Interviewer: The target is an XRE family transcriptional regulator from Burkholderiaceae.

Target sequence: MDVFGERLKSERSRLGLNQAEFAALGGVKQHAQFQYEKGMRRPNSDYLSAITAAGVDAYYLLTGEKASRLENEDEQRVVAGLRELDAGKRAALLTLIEAFTDLPQQ

Starting minibinder: SRRRRDEAAFRRNTEDLARLLHPGQADEPMRIVSPQVDALIESSSDREVGIFARIFADLVRRAAA

A model of the two together, with the target as the first chain:
């Protein structure tokens, strides 16, 4: 069972998007999105950076820790801080965060 | 200087996060992440390093909660 893929699907459902629409946010084709959600393929940090810019909580995807709906300003500051960075720095920082939670890279 | 303080804070926060996520076993995660932390500091502006420090301070608070 692929917990990352389930979280990714959960974020897509939260945003009300189908796989083709969500894939476009990440700069990939629908088939790649299907593979990510099924755990057949792990997305790279460029994909994670792009969907974060579009409002996806990448910290939740990587760790399973979700910000409360009733607002935790510290948790929301992580998402906002990641969005302040340019795409390259955001991708590098997400790679760093991933290293703490999932040592293997794909 | 502010830059030096932000660098120190970023490094400290990554160490704290490793210890919180891997209690008693933080050596391997830190070994893996230290070159990435160094590379980010070296390639980034003072403003960017401040953002890194703030992000990781928030991550430490989340992990400690």
């Amino acid at each position: 069972m692929d917990v990352f893929g389930e979280r990714l699907k959960s974020e897509r459902s939260r945003l009300g998007l189908n796989q083709a629409e969500f894939a476009a946010l990440g700069g990939v084709k629908q088939h790649a999105q299907f593979q990510y959600e099924k755990g057949m393929r792990r997305p790279n940090s460029d994909y994670l950076s792009a969907i974060t810019a579009a409002g996806v909580d990448a910290y939740y995807l990587l760790t399973g820790e979700k910000a409360s709906r009733l607002e935790n300003e510290d948790e929301q500051r992580v998402v906002a801080g990641l969005r302040e960075l340019d795409a390259g720095k955001r991708a590098a920082l997400l790679t760093l965060i991933e290293a703490f939670t999932d040592l293997p890279q794909q | 200087s502010r830059r030096r303080r932000d660098e120190a804070a970023f490094r400290r926060n990554t160490e704290d996060l490793a210890r919180l996520l891997h209690p008693g076993q933080a050596d391997e995660p830190m070994r893996i992440v230290s070159p990435q932390v160094d590379a980010l500091i070296e390639s980034s502006s003072d403003r960017e390093v401040g953002i890194f420090a703030r992000i990781f301070a928030d991550l430490v608070r989340r992990a400690a909660a």

Designer: All structures here are computed rather than measured, as is every verdict on whether binding strengthens, weakens or holds.

Interviewer: What happens with L17W, F52Q and L59W in the binder?

Designer: That variant ranks far worse. In the parent, Leu17 in helix 1 meets target Phe100, while in helix 3 Phe52 covers target Leu85 and Leu93, and Leu59 reaches target Tyr59, Val78 and Ile97. The variant cannot be placed reliably, so crowding by tryptophan and lost hydrophobic contact are only guesses.

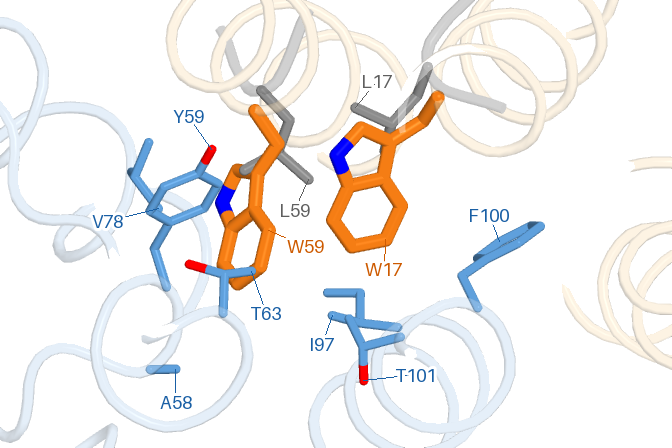
L59W and L17W near target Tyr59, Ile97 and Phe100, with old side chains gray, new ones orange and target residues blue. The close-ups each come from a single predicted structure, whose polar contacts are dashed; the description keeps to bonds found in a majority of the models.

Interviewer: And F52M alone?

Designer: It ties with the parent. Methionine retains the contacts with target Leu85 and Leu93, suggesting that this patch needs a hydrophobic partner but not necessarily a ring. Phe52 stays.

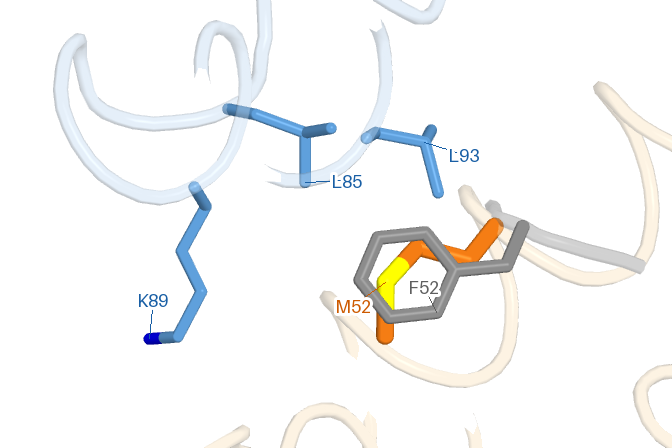
F52M beside target Leu85, Lys89 and Leu93.

Interviewer: What about F52W, L59P and R61F, all in helix 3?

Designer: By the score, the result is far inferior, and its binding position is uncertain. Replacing Arg61 removes a positive charge near target Arg77, but tryptophan adds bulk at the leucine patch, and proline could disrupt the helix. Their effects cannot be separated.

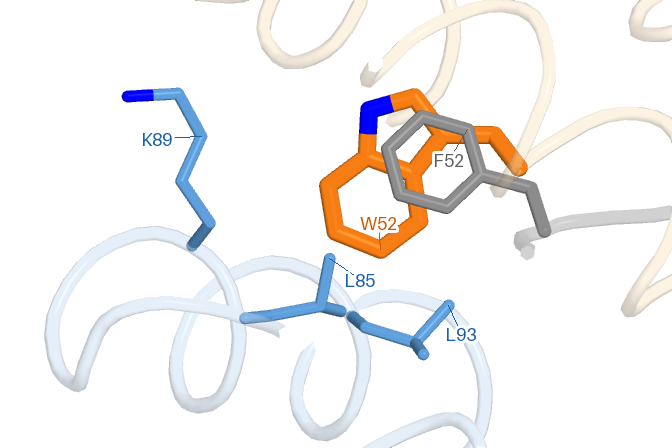
F52W with target Leu85, Lys89 and Leu93.

Interviewer: How do E28R and Q36M in helix 2 fare, with D58A in helix 3?

Designer: They rank better and give us a new parent. Position 28 has no stable target contact before or after. Met36 keeps glutamine's contact with target Leu96 and adds Thr95. Ala58 gives up a salt bridge to target Arg77, but now touches target Asp74 without aspartate's like charge. Added hydrophobic contact and less repulsion are both plausible reasons.

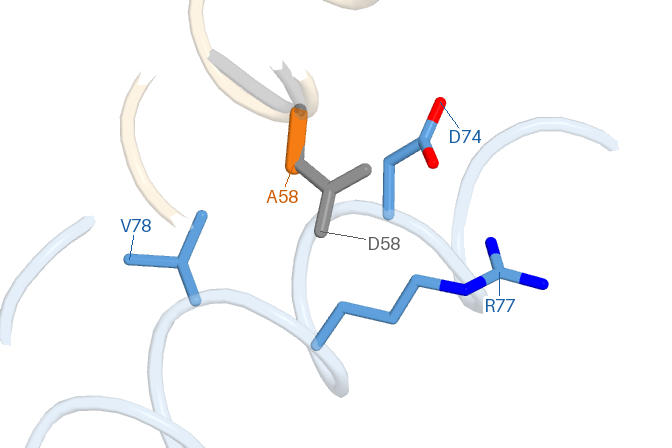
D58A near target Asp74, Arg77 and Val78.

Interviewer: What does H22Y do, in the loop after helix 1?

Designer: The ranking is essentially unchanged. Tyrosine preserves histidine's hydrogen bond to the backbone of target Phe100 and also leans against that residue, with no evident benefit. His22 is retained.

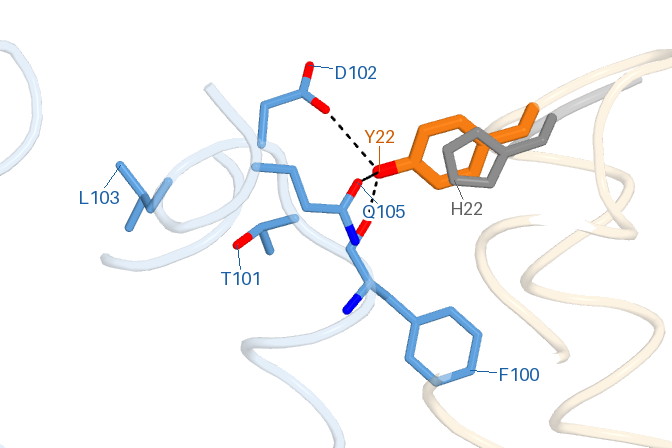
H22Y beside target Phe100, Thr101 and Leu103.

Interviewer: Next, R28K, I55R and F56L?

Designer: This combination ranks far worse and yields no dependable model of the complex. Arg28 has no regular partner, but the other two lie in helix 3's hydrophobic face: Ile55 against target Val78, Gly81, Leu82 and Leu93, and Phe56 against target Leu93, Leu96, Ile97 and Phe100. Burying a charge and shrinking the neighboring side chain could both be costly.

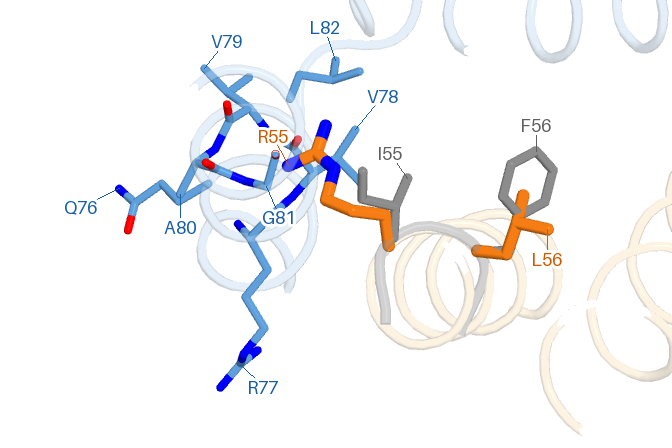
I55R and F56L laid onto the parent's pose, near target Val78, Gly81 and Leu82.

Interviewer: And I32V, in helix 2?

Designer: It comes out level, so the parent stands. Isoleucine has no lasting target contact here and valine only grazes target Ala99, so there seems little to lose by trimming it.

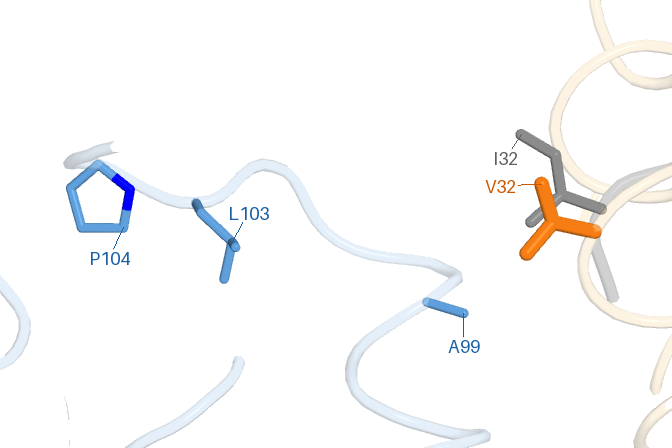
I32V near target Ala99, Leu103 and Pro104.

Interviewer: How does I55M compare?

Designer: It is inferior by the score. Methionine reaches the same target residues, Val78, Gly81, Leu82 and Leu93, so the contacts do not explain the drop. Perhaps the branched, less flexible isoleucine fits more snugly.

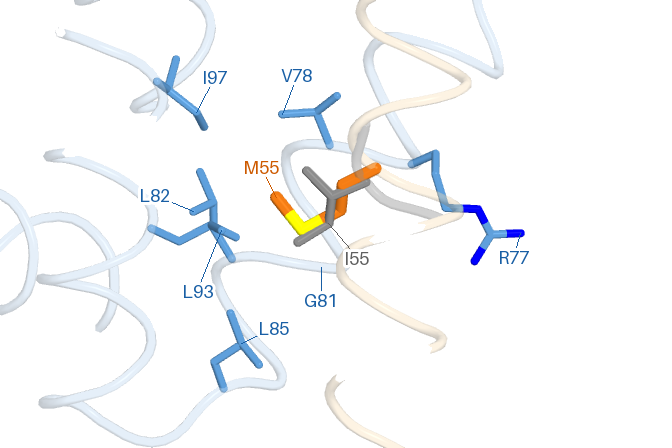
I55M among target Val78, Gly81, Leu82 and Leu93.

Interviewer: What of R62L, near the end of helix 3?

Designer: That variant is superior by the score and becomes the parent. Arginine touches target Tyr59 and forms a salt bridge with target Glu71. Leucine loses the bridge, keeps Tyr59 and picks up target Asp74. A nonpolar side chain may suit this edge better than a long charged one, since an exposed salt bridge often contributes little.

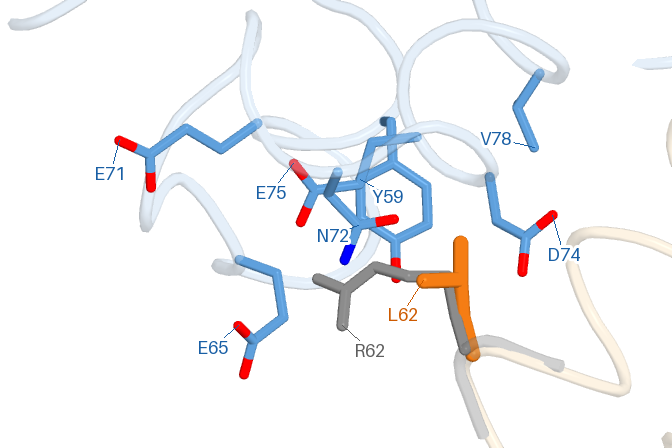
R62L with target Tyr59, Glu71 and Asp74.

Interviewer: And F52Y?

Designer: It ranks about the same, and Phe52 remains. The ring still rests on target Leu85 and Leu93, and the added hydroxyl appears to be merely tolerated.

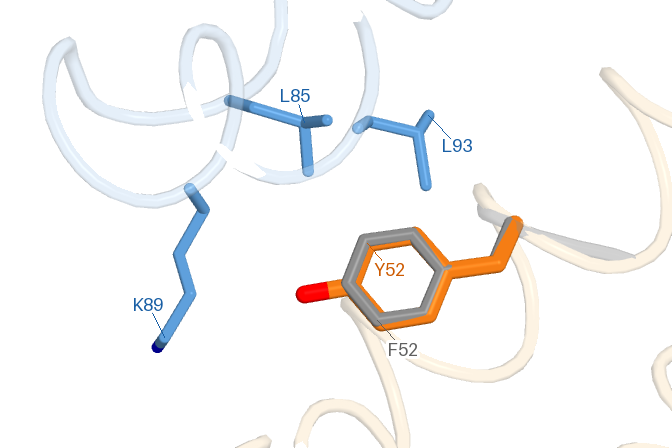
F52Y beside target Leu85, Lys89 and Leu93.

Interviewer: Suppose T14V, H22Y and P29L come together?

Designer: They leave the ranking about where it is and are not kept. Val14 touches target Phe100 as threonine does. Tyr22 keeps the backbone hydrogen bond and adds contact with target Phe100 and Leu103, while Leu29 in helix 2 reaches Phe100, which proline does not. Binder Ala18 loses Phe100 and binder Leu59 loses target Tyr59, possibly offsetting the gains.

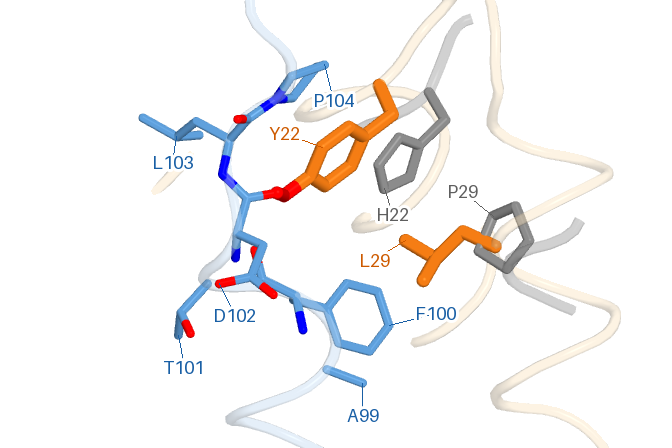
H22Y and P29L near target Phe100 and Leu103.

Interviewer: What about T14K, S43E and E48Q?

Designer: The variant ranks far worse. Lys14 only skims target Phe100. Position 43 in helix 2 keeps its hydrogen bond to target Lys89, which uses the binder's backbone. Gln48 in helix 3 still touches target Leu85 and Lys89, but loses glutamate's salt bridge to Lys89 along with the like-charge approach to target Asp86. The missing bridge and the weaker Phe100 contact are both suspects.

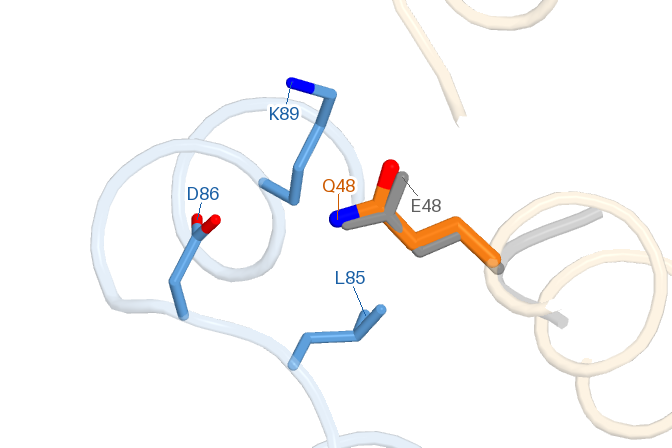
E48Q with target Leu85, Asp86 and Lys89.

Interviewer: Does L62M change anything?

Designer: By the score, it is on a par with the parent, which keeps Leu62. Methionine holds on to target Asp74 and trades target Tyr59 for Glu75. Being nonpolar may matter more here than the exact partners.

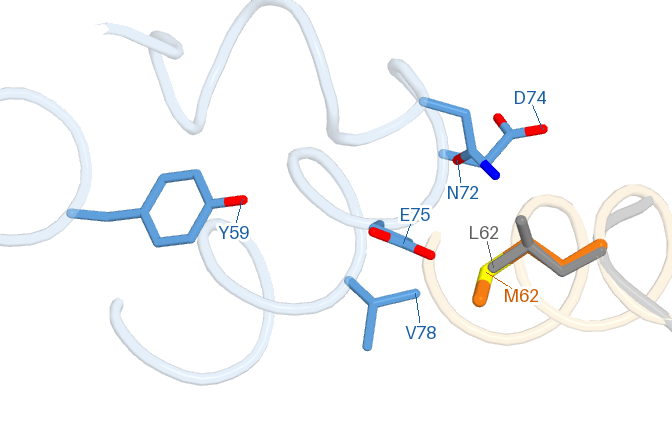
L62M near target Tyr59, Asp74 and Glu75.

Interviewer: And R47Y, I51E and L62R, along helix 3?

Designer: Together they are far inferior by the score. Tyr47 loses arginine's salt bridge to target Glu84. Ile51 lies against target Gly81, Glu84 and Leu85, whereas glutamate hardly reaches Gly81 and Leu85 and brings negative charge to an already acidic area. Arg62 keeps only target Tyr59 and undoes an earlier gain. All three may contribute.

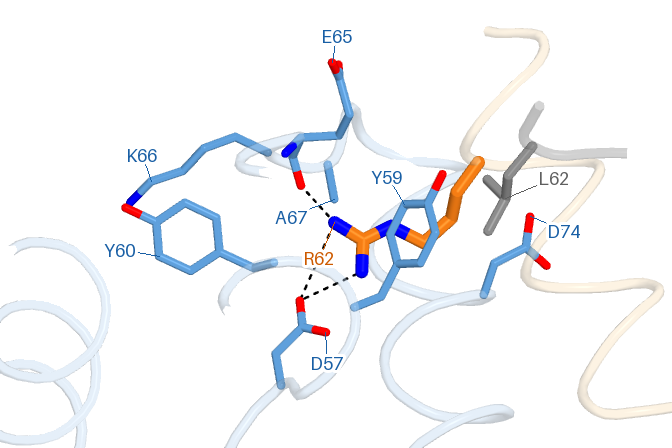
L62R near target Tyr59 and Asp74.

Interviewer: How about F10V, V33R and I55S?

Designer: These rank far worse, with no trustworthy placement on the target. In the parent, Phe10 in helix 1 meets target Leu96, Val33 in helix 2 meets Leu96 and Phe100, and Ile55 meets target Gly81, Leu82 and Leu93. Smaller, charged or polar replacements presumably erode hydrophobic contact across all three helices.

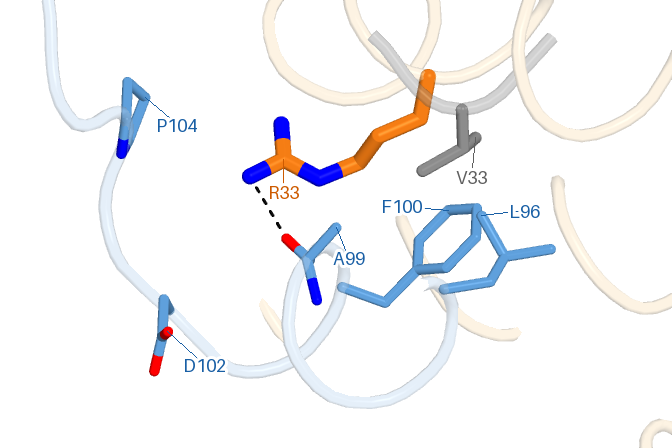
V33R near target Leu96, Ala99 and Phe100.

Interviewer: What does I51F give?

Designer: A variant that ranks worse. Phenylalanine keeps target Glu84 and Leu85 but loses Gly81. Glycine leaves a shallow hollow on a helix, which isoleucine may fill better than a flat ring.

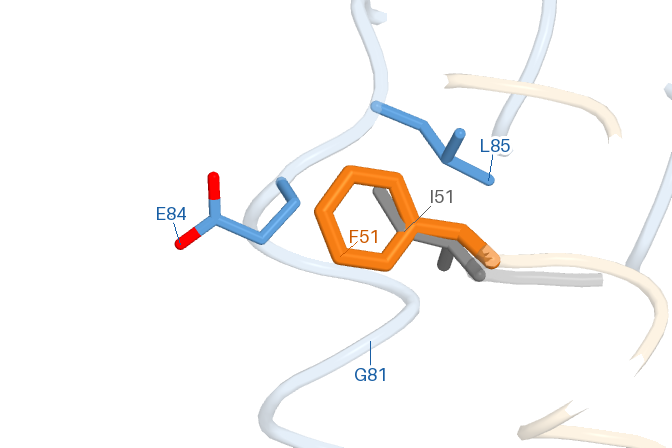
I51F beside target Gly81, Glu84 and Leu85.

Interviewer: And A18G, E48D and R61F?

Designer: That set is inferior by the score. Gly18 in helix 1 retains little of alanine's contact with target Phe100. The shorter Asp48 loses target Lys89 yet stays near negatively charged target Asp86. Phe61 still touches target Asp74 but gives up arginine's salt bridge to it. New contacts around the target's tail apparently do not make up for these losses.

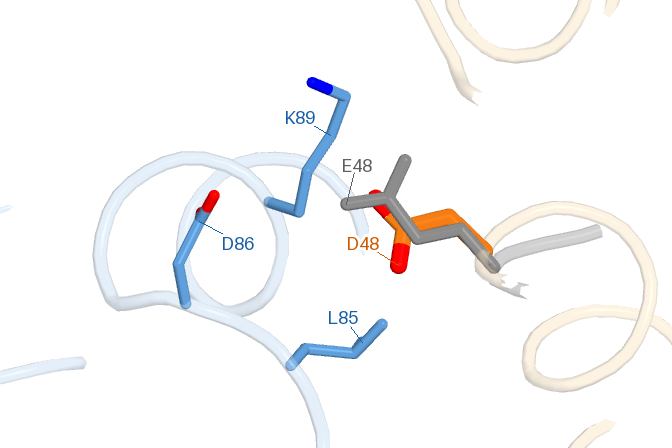
E48D with target Leu85, Asp86 and Lys89.

Interviewer: What happens with H22Y, P29L and I32V?

Designer: This variant ranks better and replaces the parent. Histidine hydrogen-bonds only to the backbone of target Phe100, while Tyr22 bonds to that of Phe100, Thr101 and Asp102 and touches Leu103. Leu29 gains target Phe100, and position 32 shifts from brushing target Ala99 to resting against Pro104. Binder Gln25 and Arg28 also meet Leu103. Each substitution has appeared before without a gain, so they may work jointly to hold the target's tail.

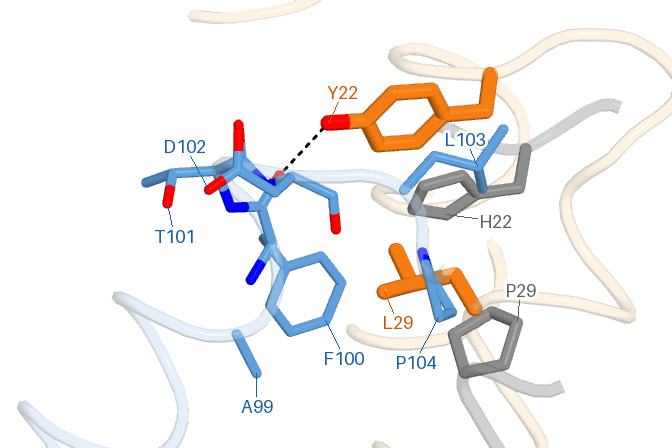
H22Y and P29L near target Phe100, Thr101, Asp102 and Leu103.

Interviewer: Which design is best overall?

Designer: That one, carrying H22Y, E28R, P29L, I32V, Q36M, D58A and R62L. It ranks far better than the start, and its interface is predicted with confidence.

Final sequence: SRRRRDEAAFRRNTEDLARLLYPGQADRLMRVVSPMVDALIESSSDREVGIFARIFAALVRLAAA

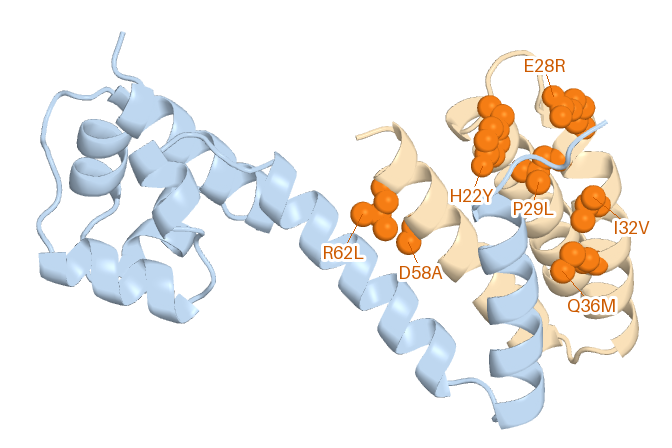
The final complex, with the target pale blue, the binder pale orange and side chains that differ from the start as orange spheres.

Interviewer: So what does this target want from a binder?

Designer: The predictions favor hydrophobic cover along the target's last two helices. Binder Phe10, Val33, Met36 and Phe56 meet target Leu96, while Leu17 and Leu29 meet target Phe100. Isoleucine is preferred over phenylalanine at binder position 51 and over methionine at 55. Position 52 accepts phenylalanine, tyrosine or methionine, and 62 does better with leucine or methionine than arginine. Tyr22, Leu29 and Val32 are favored as a group at the target's tail.

At the rim, the favored design pairs binder Arg47, Glu48 and Arg61 with target Glu84, Lys89 and Asp74, though no single substitution tests those bridges. Judging from the combined variants, the things to avoid are removing those pairs, putting charged or polar residues in the hydrophobic face, shrinking its large side chains, and placing proline within helix 3.